Designing a minibinder against fungal H/ACA ribonucleoprotein complex subunit 2

Target sequence: MAKEKKSKSVETSEEVEVHPDAISPIAKPMAEKKLSKKLLKVVKKASKKKHVKRGVKEVVKGLRKGEKGLVVFAGNVSPMDVMCEDASVPYCFVQSKEELGTAASTKRPTSVVMIVPGGKTGKDDLEDYKEVYDECFKTVKGLEIEA

Starting binder sequence: NLIEIIKRLIYRIVMRLFLKEMYEYVRNLRKQYGLASDNDEDDDDDVQADMHYYYYDDDGGGDDDSEYAREVRNYFKYKHNYYMNIYYYLVKLL

Predicted complex (target, then binder):
């Protein structure tokens, strides 16, 4: 039993009522502390170059247009994780909406950010974060459960 | 781990059913509120975005208290929970 899940009493609720804090029951991969710090670092650097999509609207539209990159979730995002899988875009969960928002240059808590390396065209300068991004991308891909 | 693979498959199937039902609901609701785009491709993207936008606390969508936003949010909460309960039930059979 790794940790998290987070919700401490979710396991067998068959209630009719809505569970407002329910997270994806397969909220994997959850980034360990070291990977989380690297992901947030990449988000911060990419955000300064405007190479991130922030928030549900932008990320959903980017995924539907076939944009590629790496998605970082915090909190309840079911079923956006399925959208990433259908688009073949790797994703990983971090624990704090606040830290993710701060990394993405906003004061608001943020549930989702998509790193689009090199920007919309893929040709923008990404040297500031390329090495750490590639490392994160490879690590996240290695954590996938293939279905 | 075979069990985790099976859980993931069940989750994907159940959530795709939810998303299909949610999509149709939001598409029709957008027409009722006069929000539907004449361009079918643009409307599909807007429907997909609206399906999630009002439920999550990003970008102010969760704070929108218009009648349309409340209907989308309430339907999402109800149907997502309904399908998640189906998921939990199926996983218990493993």
């Amino acid at each position: 039993m790794a940790k998290e899940k987070k919700s401490k009493s979710v396991e067998t609720s068959e209630e009719v009522e809505v569970h407002p804090d329910a997270i994806s029951p397969i909220a994997k991969p959850m980034a360990e502390k070291k990977l989380s710090k690297k992901l947030l670092k990449v988000v911060k650097k990419a955000s300064k170059k405007k190479h991130v999509k922030r928030g549900v609207k932008e990320v959903v539209k980017g995924l539907r247009k076939g944009e590629k990159g790496l998605v970082v979730f915090a909190g309840n995002v079911s079923p956006m994780d399925v959208m990433c899988e259908d688009a073949s875009v790797p994703y990983c969960f971090v624990q704090s909406k606040e830290e993710l928002g701060t990394a993405a240059s906003t004061k608001r808590p943020t549930s989702v950010v998509m790193i689009v390396p090199g920007g919309k065209t893929g040709k923008d300068d990404l040297e500031d974060y390329k090495e750490v991004y590639d490392e994160c991308f490879k690590t996240v891909k290695g954590l996938e459960i293939e279905a | 781990n075979l069990i985790e693979i099976i859980k993931r498959l069940i989750y994907r199937i159940v959530m795709r059913l939810f998303l299909k039902e949610m999509y149709e609901y939001v598409r029709n609701l957008r027409k009722q509120y006069g929000l539907a785009s004449d361009n079918d491709e643009d409307d599909d993207d807007d429907v997909q975005a609206d399906m999630h936008y009002y439920y999550y606390d990003d970008d102010g969508g969760g704070d929108d208290d218009s009648e349309y936003a409340r209907e989308v949010r309430n339907y999402f909460k109800y149907k997502h929970n309904y399908y998640m309960n189906i998921y939990y039930y199926l996983v218990k059979l493993l």

The site on the target combined nonpolar side chains (Pro25, Ile26, Pro79, Val82) with Ser78, an acidic stretch (Asp81, Glu85, Asp86) and a basic helix (Lys57, Lys61, Arg64). The 94-residue binder met it with three helices and a loop. All structures were computed, and every binding outcome is a prediction from a modeled interface, not a measurement. Each trial was compared with the baseline, the best design up to that point.

Trial 1. Predicted binding after Asn81→Ala was about the same. This asparagine in the binder's third helix had only grazed target Glu17, Val18 and His19, and alanine made no lasting contact, so there was probably little to lose. The baseline stood.

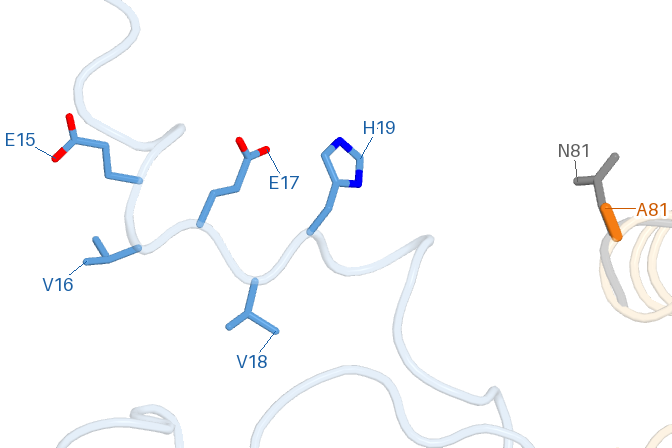
Asn81→Ala near target Glu17, Val18 and His19, with the old side chain gray, the new one orange and target residues blue. Each close-up shows one of several predicted models, with close polar atoms joined by dashes; only those that persist from model to model count as bonds in the text.

Trial 2. Under Asp50→Glu, modeled affinity held roughly steady. The aspartate, in the binder's second helix, had brushed target Lys57. Glutamate offered the same charge with longer reach but found no stable partner, and it was not kept.

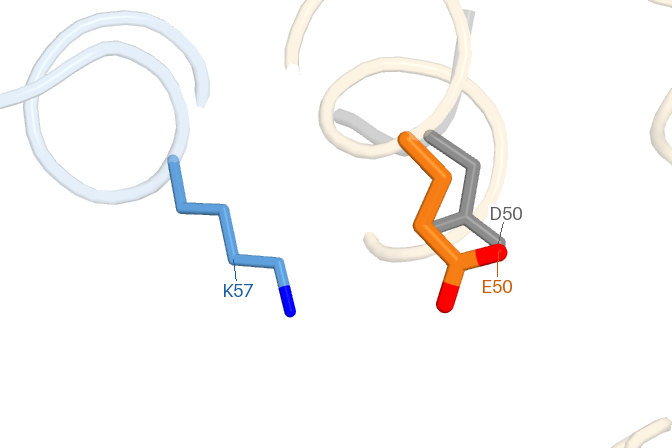
Asp50→Glu beside target Lys57.

Trial 3. Our model estimated that Lys92→Gln left binding essentially unchanged. Neither side chain, near the end of the binder's third helix, engaged the target steadily, which likely made the charge dispensable. Lysine stayed.

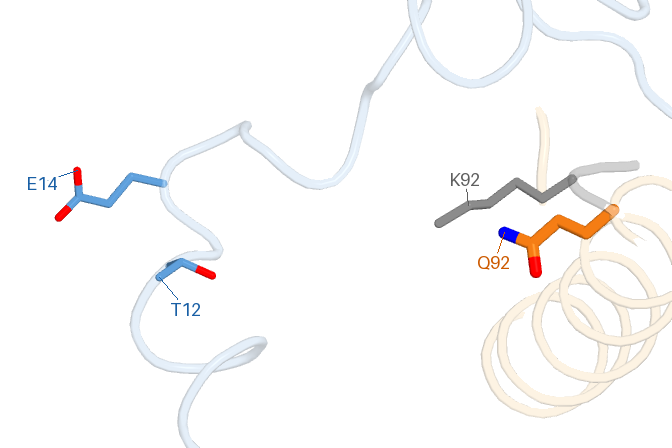
Lys92→Gln with target Thr12 and Glu14.

Trial 4. Where Tyr87→Lys was made, predicted affinity fell sharply. The tyrosine, in the binder's third helix, had rested against target Pro25, whereas lysine merely skimmed target Ala22, Asn76 and Ser78. An aromatic face suits a proline ring, and a flexible, charged chain was probably a poor substitute. The swap was dropped.

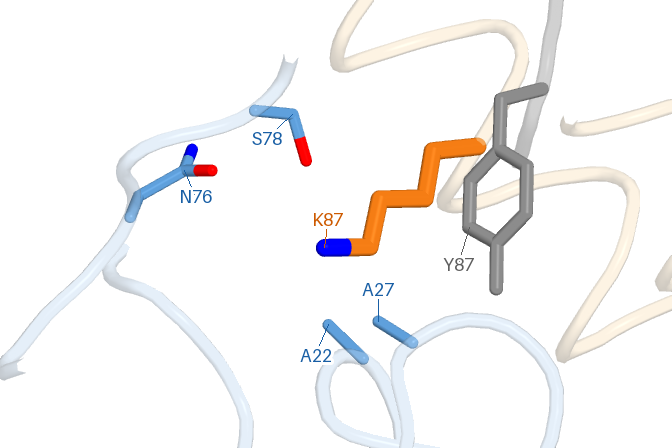
Tyr87→Lys near target Ala22, Asn76 and Ser78, with the old binder laid onto the new pose.

Trial 5. Computed binding after Leu19→Met was stronger. Leucine, in the binder's first helix, had touched only target Pro79, while methionine also reached Val82. Its longer, unbranched chain apparently covered this nonpolar patch better, although binder Glu4 lost its salt bridge to target Lys28. This design became the baseline.

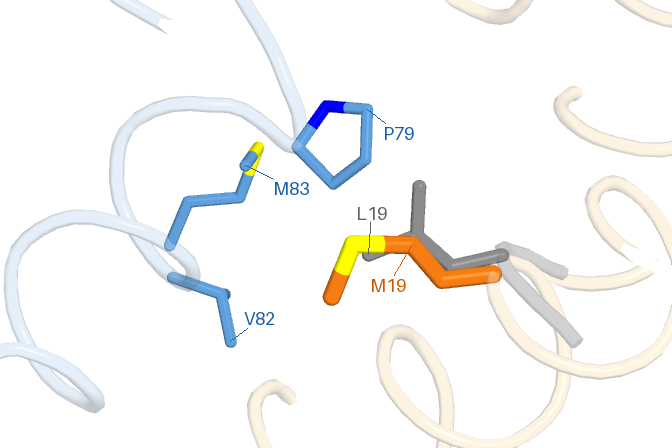
Leu19→Met with target Pro79, Val82 and Met83.

Trial 6. Under Ile5→Met and Tyr11→Leu, both in the binder's first helix, predicted affinity went down steeply. Position 5 touched target Ala147 either way. Tyr11, however, had packed against target Ile26, Asp81 and Val82 and hydrogen-bonded to Ser78 and Asp81, while leucine only grazed Pro25. That loss was the likelier cause, though the pairing left it unproven. Neither swap was kept.

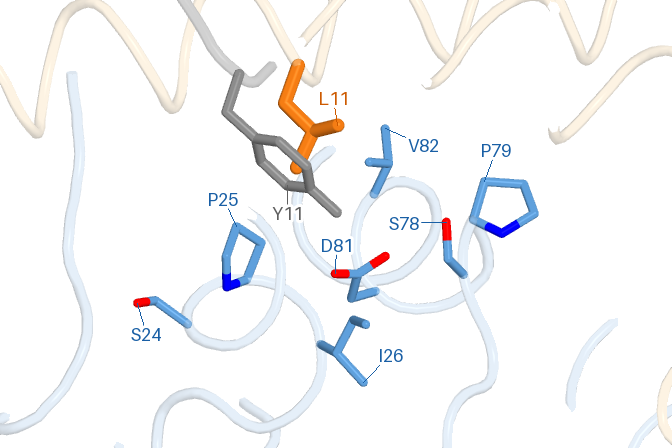
Tyr11→Leu among target Pro25, Ile26, Ser78, Asp81 and Val82.

Trial 7. Our model estimated that Tyr88→Trp made little difference to binding. Both rings lay against target Pro25 from the binder's third helix. Tryptophan gave up a hydrogen bond to the backbone of target Asp21 and displayed no clear advantage from its extra bulk, so tyrosine remained.

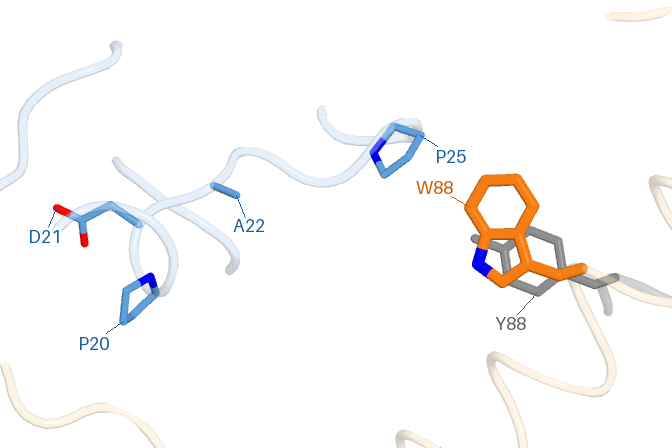
Tyr88→Trp beside target Asp21 and Pro25.

Trial 8. Where Met19→Leu and Met84→Asn were made together, modeled affinity slipped. Binder position 19 lost its reach to target Val82, and polar asparagine in the third helix abandoned the contact Met84 had made with target Pro25. Trial 5 suggested that the reversal at 19 explained at least part of the decline. Both methionines stayed.

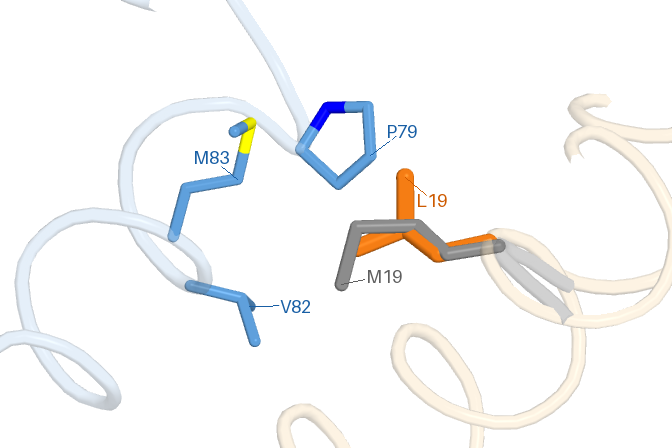
Met19→Leu with target Pro79, Val82 and Met83.

Trial 9. Predicted binding after Tyr11→Thr and Tyr56→Asp was far weaker. Threonine kept none of binder Tyr11's contacts. In the binder's loop, aspartate still touched target Val56 but lost the packing against Val77 and the hydrogen bonds to the backbone of Val77 and Ser78. Both replacements were probably too short, but their costs could not be separated. The baseline stood.

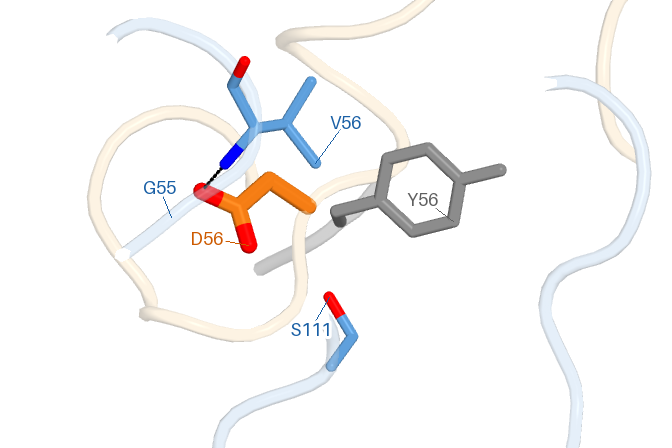
Tyr56→Asp near target Gly55, Val56 and Ser111, with the old binder laid onto the new pose.

Trial 10. Under Leu9→Arg, computed affinity went up. Leucine, in the binder's first helix, had skimmed target Ala147, and arginine made no steady contact, so direct contacts did not explain the gain. Positive charge may have suited the acidic target surface nearby, and binder Glu4 regained its salt bridge to target Lys28. The swap joined Met19 in the baseline.

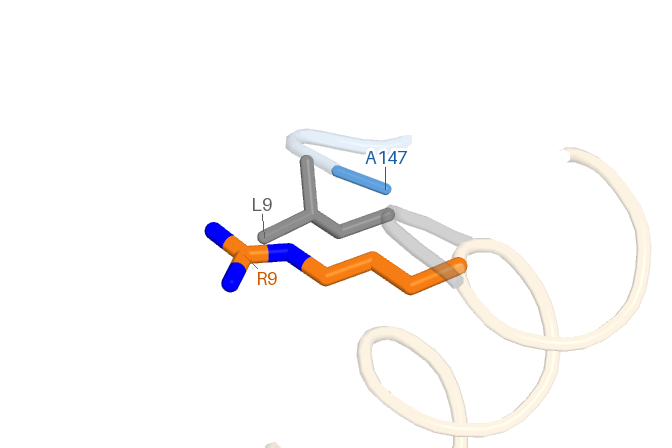
Leu9→Arg near target Ala147.

Trial 11. Our model estimated that Arg16→His with Phe18→Ile, both in the binder's first helix, left binding about level. Histidine replaced a salt bridge to target Asp86 with a hydrogen bond and added packing against Val82, while isoleucine lost phenylalanine's contact with target Pro79. The effects may have been small or offsetting. Neither swap was carried forward.

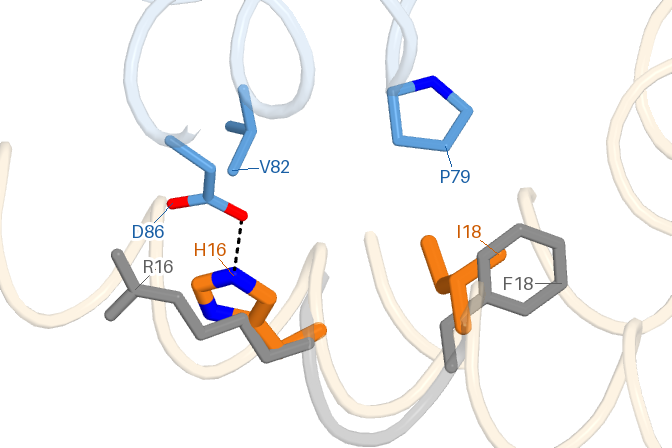
Arg16→His and Phe18→Ile with target Pro79, Val82 and Asp86.

Trial 12. Where Arg8→Asn and Tyr11→Trp were combined, predicted affinity dropped a long way. Asparagine still touched target Ile145 but lost arginine's salt bridges to Asp81 and Glu85 and its hydrogen bond to Tyr91. Tryptophan hydrogen-bonded to target Asp81 but no longer to Ser78, and its packing shifted from Val82 toward Ser24 and Pro25. Either swap could have been responsible, and both were discarded.

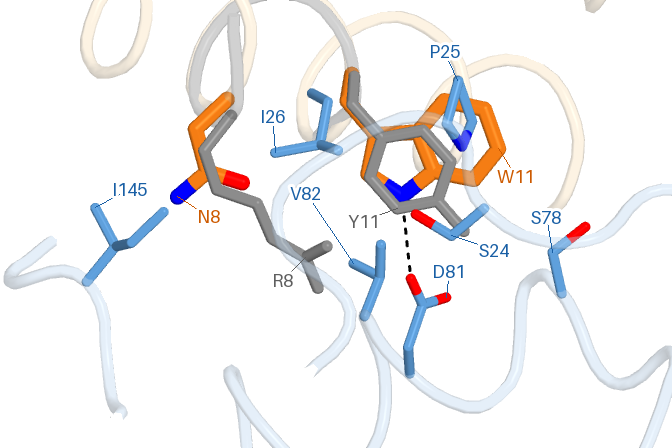
Tyr11→Trp and Arg8→Asn with target Pro25, Ile26, Ser78, Asp81, Val82 and Ile145.

Trial 13. Modeled binding after Asp59→Asn and Asn81→Trp was much the same. Binder loop position 59 went from grazing target Arg54, Gly55 and Arg108 to grazing Val56. Tryptophan at 81, like alanine earlier, found no steady contact, suggesting that this position lay outside the working interface. The baseline was unchanged.

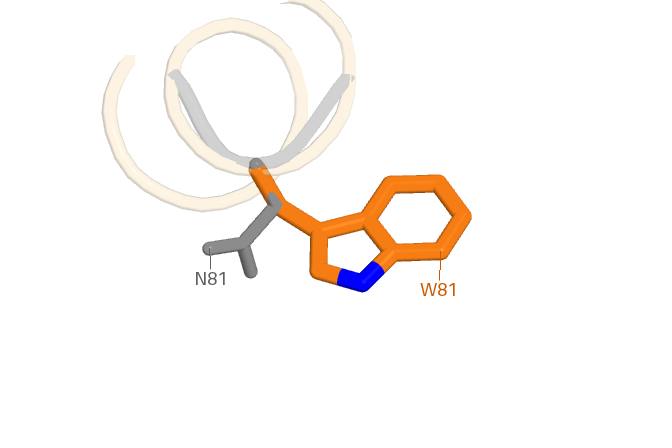
Asn81→Trp, with the old binder laid onto the new pose and no target residue close enough to draw.

Trial 14. Under Tyr11→Phe, predicted affinity went down drastically. The ring still packed against target Ile26 and Val82, but without a hydroxyl it could not hydrogen-bond to Ser78 or Asp81. Binder Arg8 also lost its salt bridge to target Asp81. This lone swap implied that the hydroxyl was central, consistent with the leucine and threonine results. Tyrosine stayed.

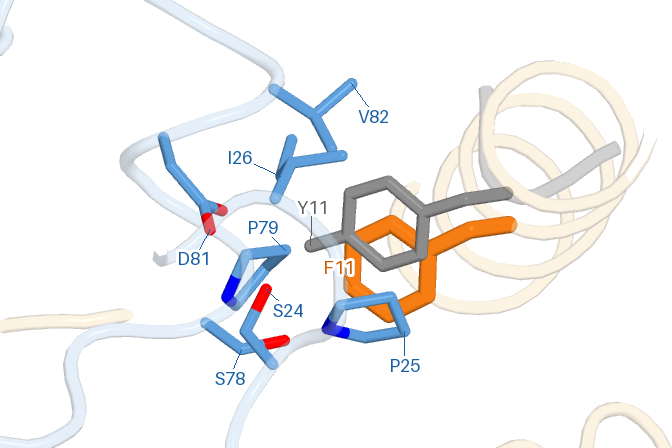
Tyr11→Phe among target Pro25, Ile26, Ser78, Asp81 and Val82.

Trial 15. Our model estimated that Ala49→Val with Tyr55→Arg, both in the binder's second helix, boosted binding. Alanine had touched target Lys57, and valine extended that contact to Val60 and Lys61. Arginine just brushed target Asn76, where tyrosine had had no steady partner. Binder Asp59 also gained hydrogen bonds to the backbone of target Val56 and Lys57. Fuller nonpolar packing was a plausible reason, but neither swap was tested alone. Both entered the baseline.

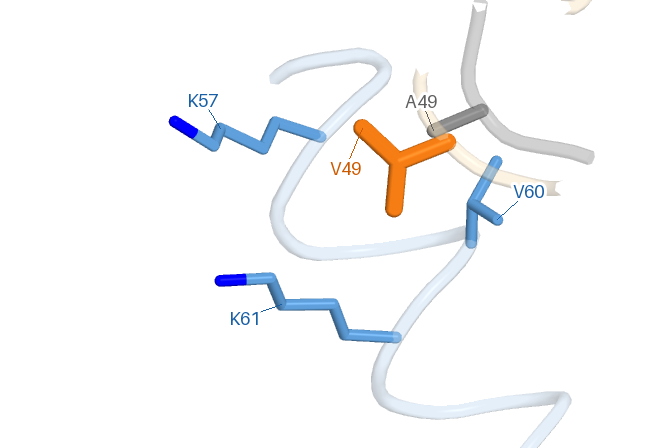
Ala49→Val against target Lys57, Val60 and Lys61.

Trial 16. Where Asp58→Ser was made, computed affinity was largely preserved. Aspartate, in the binder's loop, had touched target Thr110 and Ser111 and hydrogen-bonded to the Ser111 backbone. Serine instead packed against target Pro109 and bonded to its backbone, apparently an even trade. Aspartate was retained.

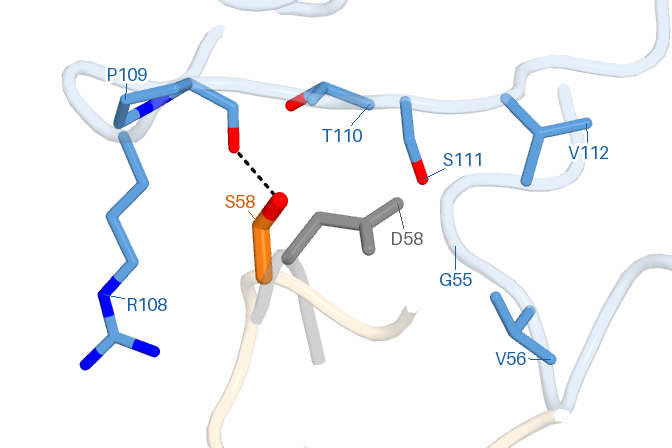
Asp58→Ser beside target Pro109, Thr110 and Ser111.

The best design overall came from trial 15 and carried Leu9→Arg, Leu19→Met, Ala49→Val and Tyr55→Arg. It was predicted to bind far better than the start, and its interface was modeled with confidence. In that model, binder Arg9 formed a salt bridge with target Glu146, a possible clue to trial 10.

Final binder sequence: NLIEIIKRRIYRIVMRLFMKEMYEYVRNLRKQYGLASDNDEDDDDDVQVDMHYYRYDDDGGGDDDSEYAREVRNYFKYKHNYYMNIYYYLVKLL

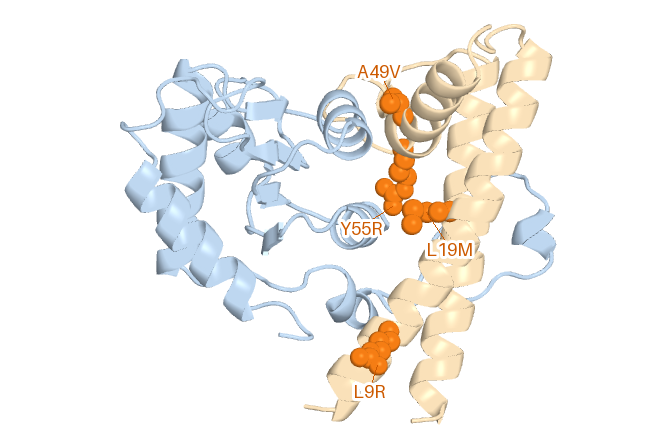
The final complex, with the target pale blue, the binder pale orange and side chains that differ from the start as orange spheres.

The predictions favored, above all, tyrosine at binder position 11, with its ring against target Ile26 and Val82 and its hydroxyl at Ser78 and Asp81. They also favored an aromatic ring at binder 87 against target Pro25, methionine at 19 across target Pro79 and Val82, and arginine at 9 near the target's acidic end. With less certainty, because the swaps came in pairs, they supported binder Arg8 facing target Asp81 and Glu85, binder Tyr56 reaching the backbone of target Val77 and Ser78, nonpolar Met84 on the binder's third helix, and binder Val49, accompanied by Arg55, against the target's basic helix. Swaps at binder 50, 58, 81, 88 and 92 offered little. The changes to avoid were removing the hydroxyl at binder 11, putting lysine at 87 and, probably, shortening the side chains that bridged to the target's acidic residues and backbone at 8 and 56.